# Editing a nanobody against a Selenomonas DUF1659 protein

Target, a DUF1659 domain-containing protein from Selenomonas sp., possibly one domain of it: MVVIPQRSRADDDRAALLRYKGGFIMEAKKEDKTCALKLKCVKGQTESGRDVYTMLTFSHVNPEVADGDMFEVAGLIGRLQEMTVADVVRADSASLVAE

Starting binder, a nanobody of 126 residues: QVQLVESGGGPVEAGGSLRLSCAASGRTLEGYFFAWFRQAPGKEREFLSVLFWNGIILSIADSVKGRFTMSRDPAKITVYLQMNGLKPEDTAVYYCAARTVTGDIDGWGASYFDDWGQGTQVTVSS

The two are predicted to dock like this:
Amino acid sequence: MVVIPQRSRADDDRAALLRYKGGFIMEAKKEDKTCALKLKCVKGQTESGRDVYTMLTFSHVNPEVADGDMFEVAGLIGRLQEMTVADVVRADSASLVAE
Amino acid sequence: QVQLVESGGGPVEAGGSLRLSCAASGRTLEGYFFAWFRQAPGKEREFLSVLFWNGIILSIADSVKGRFTMSRDPAKITVYLQMNGLKPEDTAVYYCAARTVTGDIDGWGASYFDDWGQGTQVTVSS
Repeated sequence: MVVIPQRSRADDDRAALLRYKGGFIMEAKKEDKTCALKLKCVKGQTESGRDVYTMLTFSHVNPEVADGDMFEVAGLIGRLQEMTVADVVRADSASLVAE
Repeated sequence: QVQLVESGGGPVEAGGSLRLSCAASGRTLEGYFFAWFRQAPGKEREFLSVLFWNGIILSIADSVKGRFTMSRDPAKITVYLQMNGLKPEDTAVYYCAARTVTGDIDGWGASYFDDWGQGTQVTVSS
């Protein structure tokens, strides 16, 4: 598949998405990667029986930690807090810059 | 609260290796984050790395990434810092710190840690 804007670059880290004809393709990379682990925990219920949630956030986690390890950490934190973990979120962020 | 005692510091030549130990009080590492910090004379304490009690390393400072590695031995209630490729700028007092896993953490600054050892000196000669 050829991308119409010939100034874009293929992202080699995500599988082959593009390549191109008569154009300059600029390579890009991620910089300043950040990662946070966020847990959506049940802290109680309303009078009608709907769950009330709270978020626990652990910022500045190494972006290279594997998802399975993150999930294990989240489960163990939930157990120690005596709260049901309703959702485990890994939030990754990065700047994109030209190589 | 947990009591922490560092050991294993000392003089070492540049390029050498050293392994620091941090013995924790109690019967288990469970329920804590453990971290290593260092402080060179006249400077603020610098975060190095943090380990979740199950052994997963959650963060490591860019300044030591690839050279320093935390680990643990739950049977001995001890965490470790393996330091390789040591440089004169690694000369500092090294501190072990601990914090319970409860509550939010916005970064791994020293103010987030409640329990501290007294430190062990590492001196790297050129």

The site on the target has a largely hydrophobic helical face (D69, E72, V73, L76, I77, L80, Q81), a strand (M55 to F58) and loop residues (S59 to N62, E64, V65). Every structure and binding outcome here comes from computation, not experiment.

Numbering is sequential along each chain, not by an antibody scheme. Each step edits the working design, the best binder so far.

## The helical face and the strand

Q: In step 1, would E30V+N54L+V101T hypothetically make binding worse or better?

A: Far worse, by prediction. Binder E30 originally rests against target L80, N54 against target L76, and V101 against target I77 and L80. The variant has no dependable pose. Threonine may put a hydroxyl where carbon is preferred, but the three edits cannot be separated.

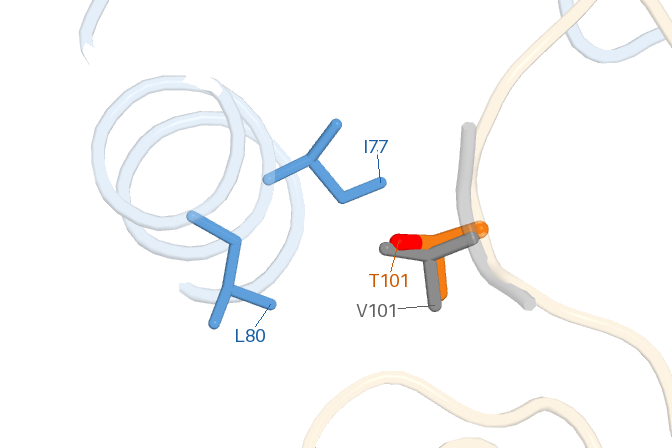
V101T near target I77 and L80, with the old side chain gray, the new one orange and target residues blue. Throughout, dashed lines are the polar contacts of just the one model drawn; some don't hold up in repeat predictions, and the text doesn't count them.

Q: In step 2, does D104Y improve predicted binding over the working design?

A: No, it declines. Binder D104 hydrogen-bonds to the backbone of target T57, which tyrosine only grazes. The large ring probably cannot bring its hydroxyl to a backbone so close by.

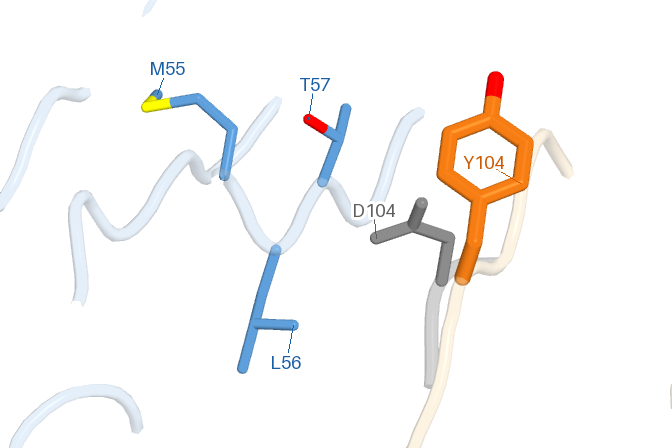
D104Y beside target M55, L56 and T57.

Q: In step 3, does G107V undermine what the working design does well?

A: Yes, predicted binding weakens. The backbone of binder G107 hydrogen-bonds to target S59 and H60, and with valine the binder cannot be placed reliably. A branched side chain may crowd this close approach or forbid a bend that glycine allows.

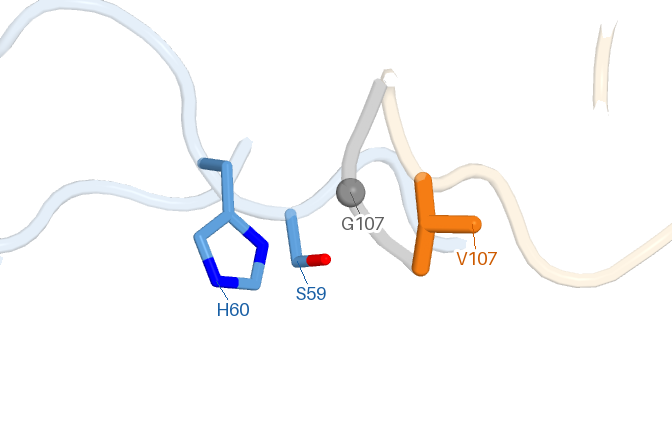
G107V, laid onto the earlier design's pose, with target S59 and H60.

Q: In step 4, what is E30R+G31N+I105F likely to do to binding?

A: Likely diminish it greatly. Binder E30 and, faintly, G31 meet target L80, while I105 pairs its backbone with target T57 and S59 and leans on target F58. The variant's pose is uncertain. Bulk at the strand or a changed CDR1 shape could be responsible.

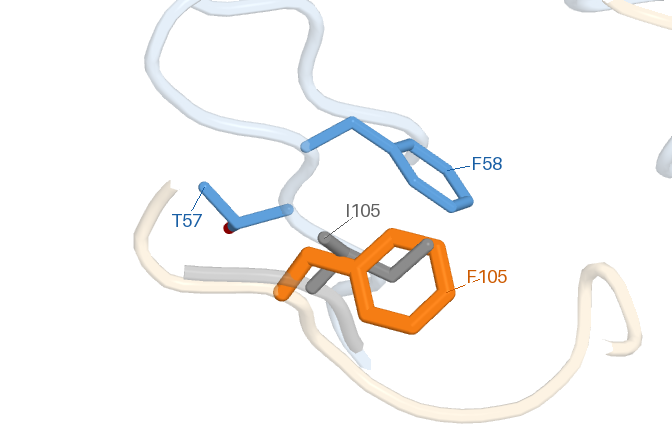
I105F beside target T57 and F58.

Q: In step 5, what would you expect from I105K?

A: Expect roughly unchanged binding. Lysine only brushes target T57, giving up isoleucine's backbone pairing and its contact with target F58. Binder D104 and G107 lose hydrogen bonds to target T57 and H60, respectively, while binder W108 gains one to the backbone of target S59. The contacts do not explain why these losses cost so little, and I105 stays.

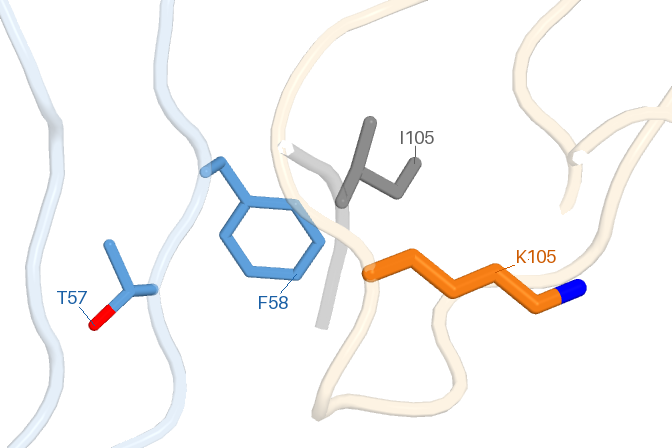
I105K beside target T57 and F58.

## CDR2 against the helical face

Q: In step 6, is it true that I56L would impair recognition?

A: Not true; predicted recognition stays steady. Binder I56 lies against target D69 and V73, whereas leucine meets target V65 and D69. Equally large and hydrophobic, it seems to trade one valine for another, and I56 stays.

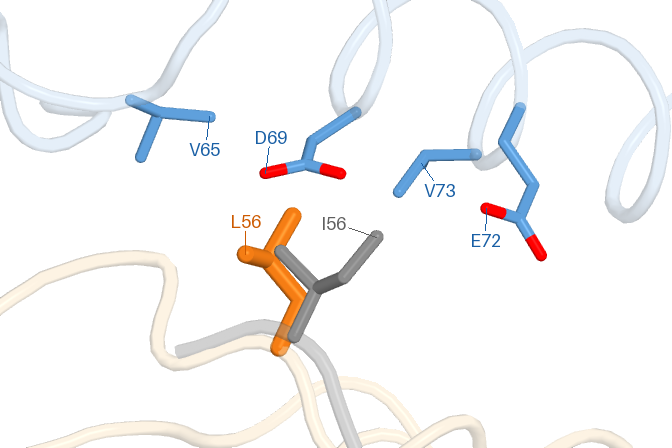
I56L among target V65, D69, E72 and V73.

Q: In step 7, would F52R make the binder worse or better?

A: Much worse, in the prediction. Binder F52 covers target V73, L76 and I77, and no credible pose emerges with arginine. Burying a charge against these hydrocarbon side chains is probably costly, as is losing the ring that fits them.

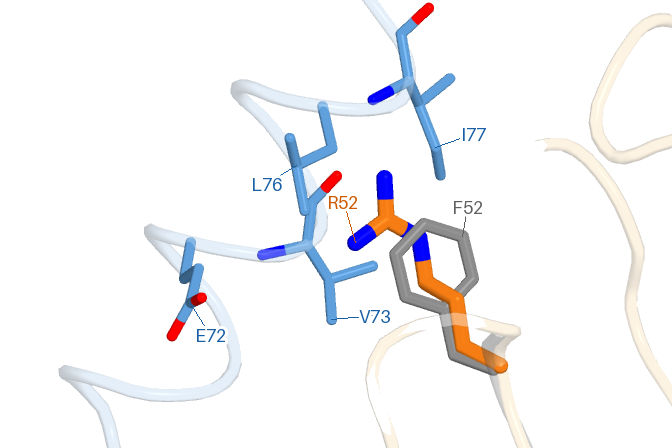
F52R, laid onto the earlier design's pose, with target E72, V73, L76 and I77.

## The strand and the adjoining loop

Q: In step 8, does T102D+G103A+D104S bind better than the working design?

A: Yes, predicted binding improves, and all three edits carry forward. Where binder D104 hydrogen-bonds to the backbone of target T57, S104 bonds to the backbones of both M55 and T57 and nestles against T57. Binder D102 touches target Q81 more lightly than threonine does, A103 makes only glancing contacts, and I105 loses a hydrogen bond to target S59 while keeping its backbone pairing. A small hydroxyl fitting the strand is a plausible cause, though serine is not tested alone.

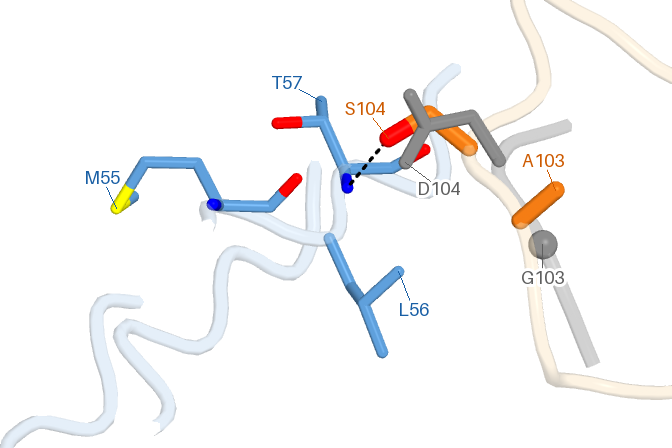
D104S and G103A beside target M55, L56 and T57.

Q: In step 9, does D102I+D106N+G109N undermine the working design?

A: Yes, binding is predicted to weaken. Binder I102 gains a backbone hydrogen bond to target Q81, N106 keeps aspartate's bond to target S59, and position 109 stays out of steady contact. Binder W108 also gains a bond to the backbone of target S59. These contacts do not account for the decline, which might reflect two lost negative charges or a less accommodating loop.

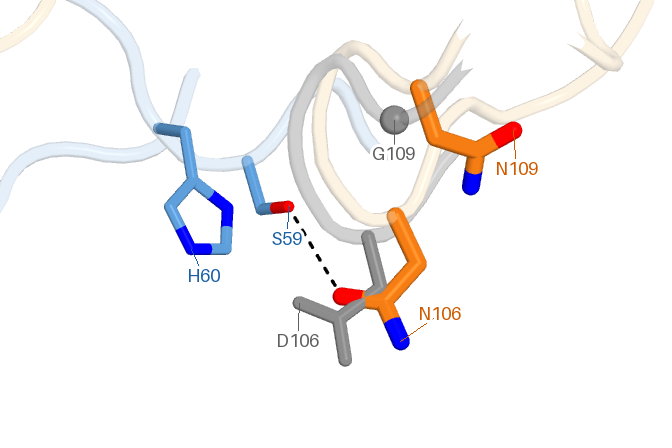
D106N and G109N near target S59 and H60.

Q: In step 10, what is I57R likely to do?

A: Likely nothing to binding. Both side chains at binder position 57 only skim target V65, although neighbouring binder I56 gains contact with target E72. The position seems peripheral enough to tolerate a charge, and I57 stays.

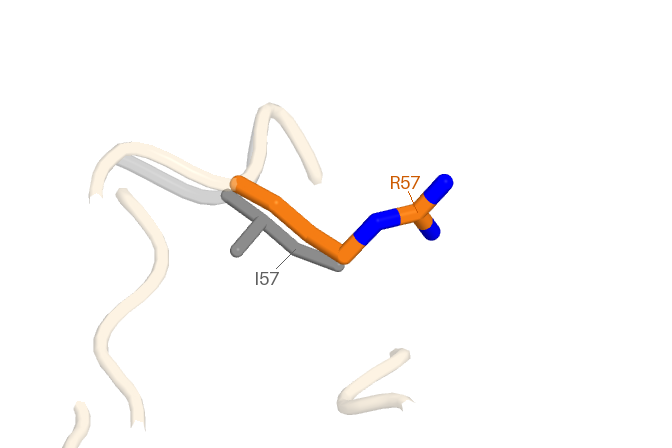
I57R, with no target residue close enough to be drawn.

Q: In step 11, what would you expect from F52Y+L58F+I105N?

A: Expect much weaker binding. Before the edits, binder F52 covers the helical face, L58 pairs its backbone with target N62, and I105 pairs with target T57 and S59. Afterwards the pose is unreliable. Tyrosine's hydroxyl may suit the hydrophobic patch poorly, but any of these edits could contribute.

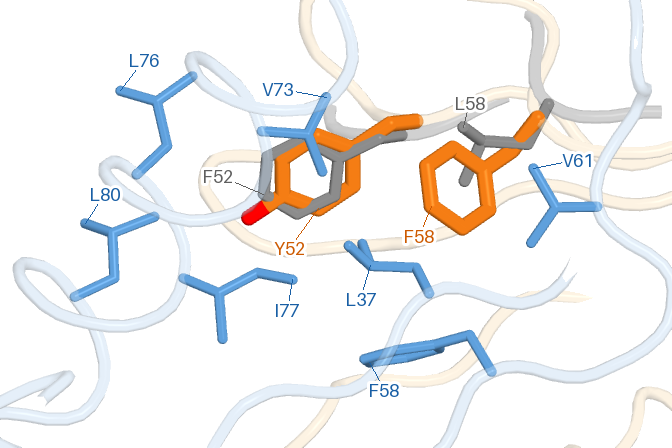
L58F and F52Y with target L37, F58, V61, V73, L76, I77 and L80.

Q: In step 12, is it true that G31R+A103V+S104T would impair recognition?

A: True, by prediction. Binder R31 turns a faint contact with target L80 into a close one and hydrogen-bonds to its backbone, and binder F52 now reaches L80 too. Binder T104 keeps serine's contacts, while V103, like alanine, just grazes target L56 and F58. The added contacts do not explain the loss; two branched residues in a row may strain CDR3.

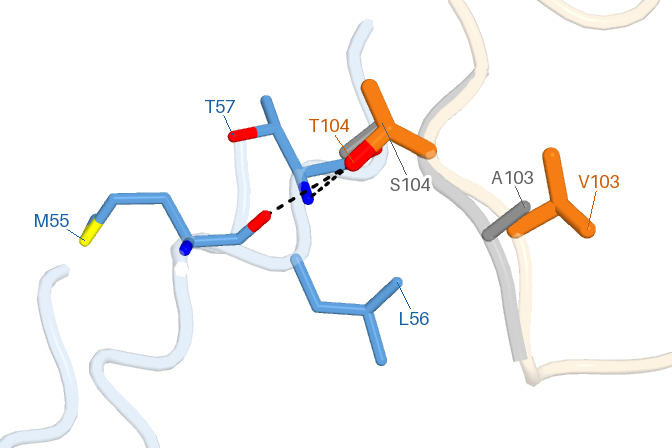
S104T and A103V beside target M55, L56 and T57.

## CDR2 and its neighbours

Q: In step 13, would I56T make the binder worse or better?

A: Better, by prediction, and T56 joins the working design. Threonine keeps isoleucine's contact with target V73 and drops the one with target D69. Since leucine, which still meets D69, makes no difference in step 6, the benefit may come from taking hydrophobic bulk away from that acidic side chain.

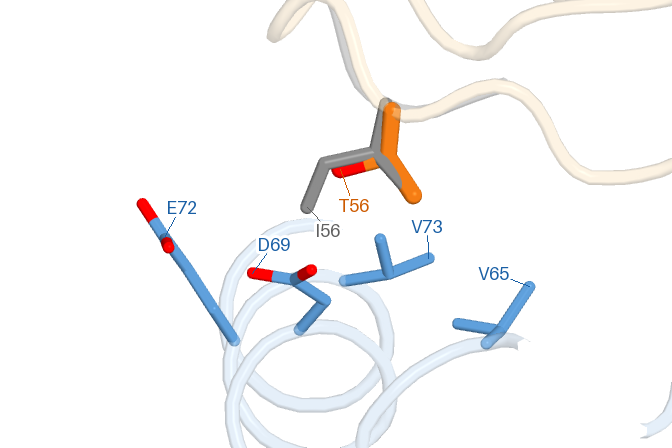
I56T among target V65, D69, E72 and V73.

Q: In step 14, does I57W+L58V+S104L improve on the working design?

A: No, predicted binding falls sharply, and the pose becomes doubtful. Leucine removes the hydroxyl of binder S104 from beside the backbone of target M55 and T57. Valine might disturb the pairing of binder L58 with target N62, and tryptophan adds bulk near target V65. Their separate effects are unknown.

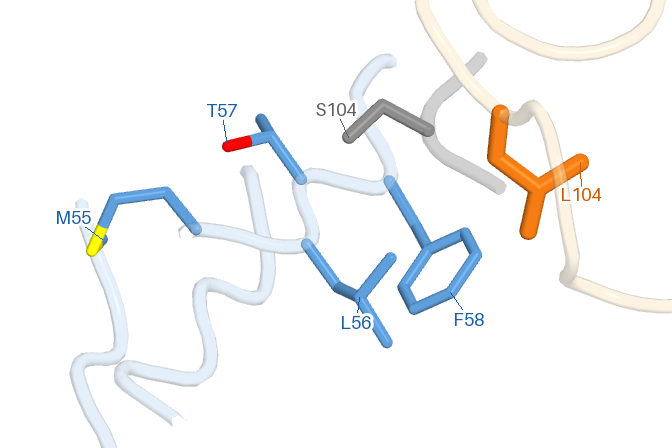
S104L, laid onto the earlier design's pose, with target M55, L56, T57 and F58.

## CDR3 and the hydrophobic surface

Q: In step 15, does T100I+A103G+Y112R undermine the working design?

A: No, it is predicted to build on it, and these edits carry forward. Binder positions 100 and 112 make no steady target contact before or after, and the restored G103 skims target L56 and F58 as alanine does. Binder V101 gains contact with target L80, while G107 loses its hydrogen bond to target H60. The benefit may be indirect, through the shape of CDR3, and belongs to the set as a whole.

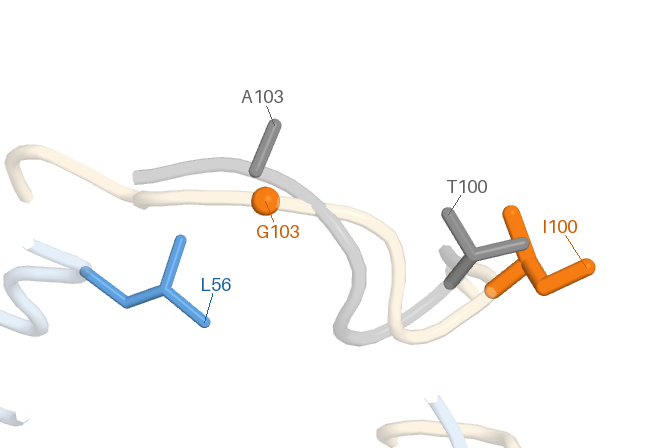
A103G and T100I near target L56.

Q: In step 16, what is I100L+D102E+R112E likely to do to binding?

A: Likely diminish it. Binder positions 100 and 112 remain out of steady contact, and E102 grazes target Q81 just as aspartate does. Binder V101, however, loses a backbone hydrogen bond to target Q81 and gains contact with target F58. This again suggests that residues outside the contact surface position the loop, though the charge reversal could also matter.

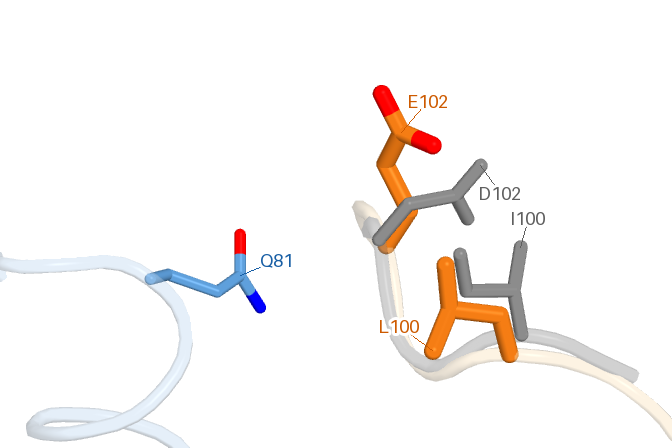
D102E and I100L near target Q81.

Q: In step 17, what would you expect from F52W+S59Y+S104Y?

A: Expect far weaker binding, with no trustworthy pose. Binder F52 fits against target V73, L76 and I77, while binder S59 and S104 hydrogen-bond to the backbones of target H60 and T57, respectively. Each replacement is larger, so crowding is plausible. Tyrosine at 104 also fares poorly alone in step 2.

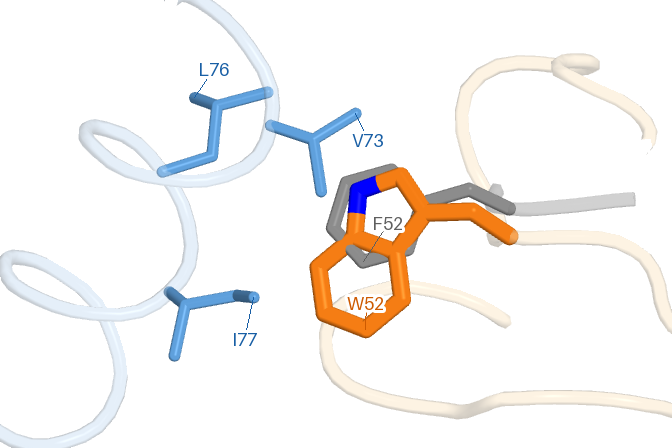
F52W against target V73, L76 and I77.

Q: In step 18, is it true that G31T+F33L+I57P would impair recognition?

A: True, and severely so in the prediction. Binder T31 meets target L80 more fully than glycine does, but L33 loses phenylalanine's contact with target F58. Binder P57 only brushes target N62 and V65. Binder V101 shifts from target L80 to F58, and W108 loses its hydrogen bond to the backbone of target S59. The missing aromatic contact, or proline's constraint next to binder L58, could be the cause.

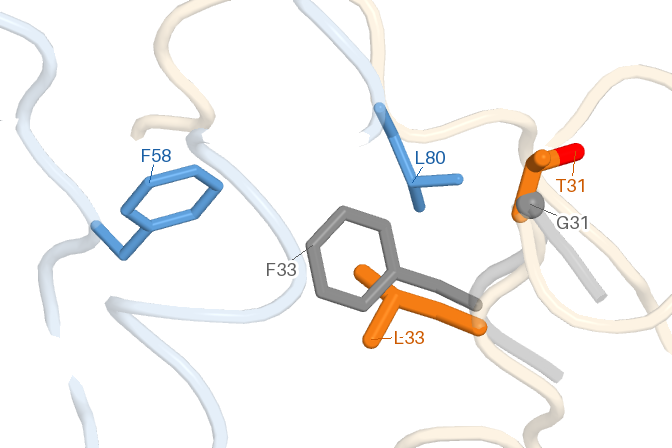
G31T and F33L near target F58 and L80.

## What this target wants

The best design comes from step 15 and differs from the start by I56T+T100I+T102D+D104S+Y112R. It is predicted to bind far better than the starting nanobody, with a confidently modelled interface.

Final sequence: QVQLVESGGGPVEAGGSLRLSCAASGRTLEGYFFAWFRQAPGKEREFLSVLFWNGTILSIADSVKGRFTMSRDPAKITVYLQMNGLKPEDTAVYYCAARIVDGSIDGWGASRFDDWGQGTQVTVSS

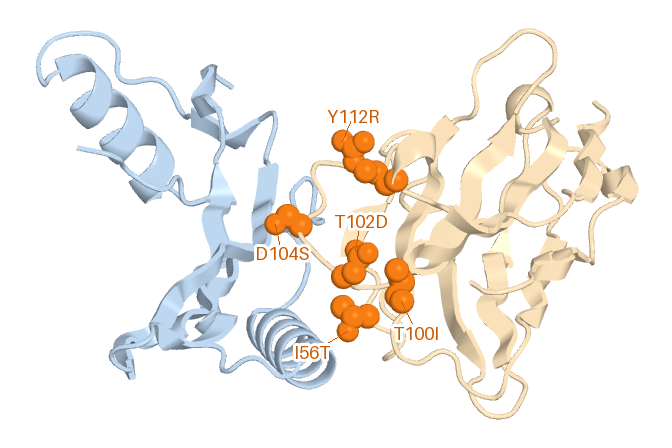
The whole final complex, with the target pale blue, the binder pale orange and side chains that differ from the start as orange spheres.

On the helical face, the predictions favor hydrophobic cover: binder F52 over target V73, L76 and I77, with W53 and V101 reaching target L80. Every variant replacing F52 fares far worse, though only arginine is tried alone. Beside target V73 and D69, the smaller, polar T56 is preferred to isoleucine or leucine.

Along the strand and loop, the predictions favor hydrogen bonds at close range: a small hydroxyl at binder 104 beside target T57, and glycine at 107 beside target S59. The best design also keeps binder F33 and I105 against target F58, although lysine is tolerated at 105. Binder L58 pairs with target N62, D106 bonds to target S59, binder S59 and W108 engage target H60, and K65 forms a salt bridge with target E64. Binder I100 and R112 may help indirectly.

The predictions argue against a charge on the hydrophobic patch, bulk at binder 104 or 107, and trusting added contacts alone, since variants that gain them can still fare worse.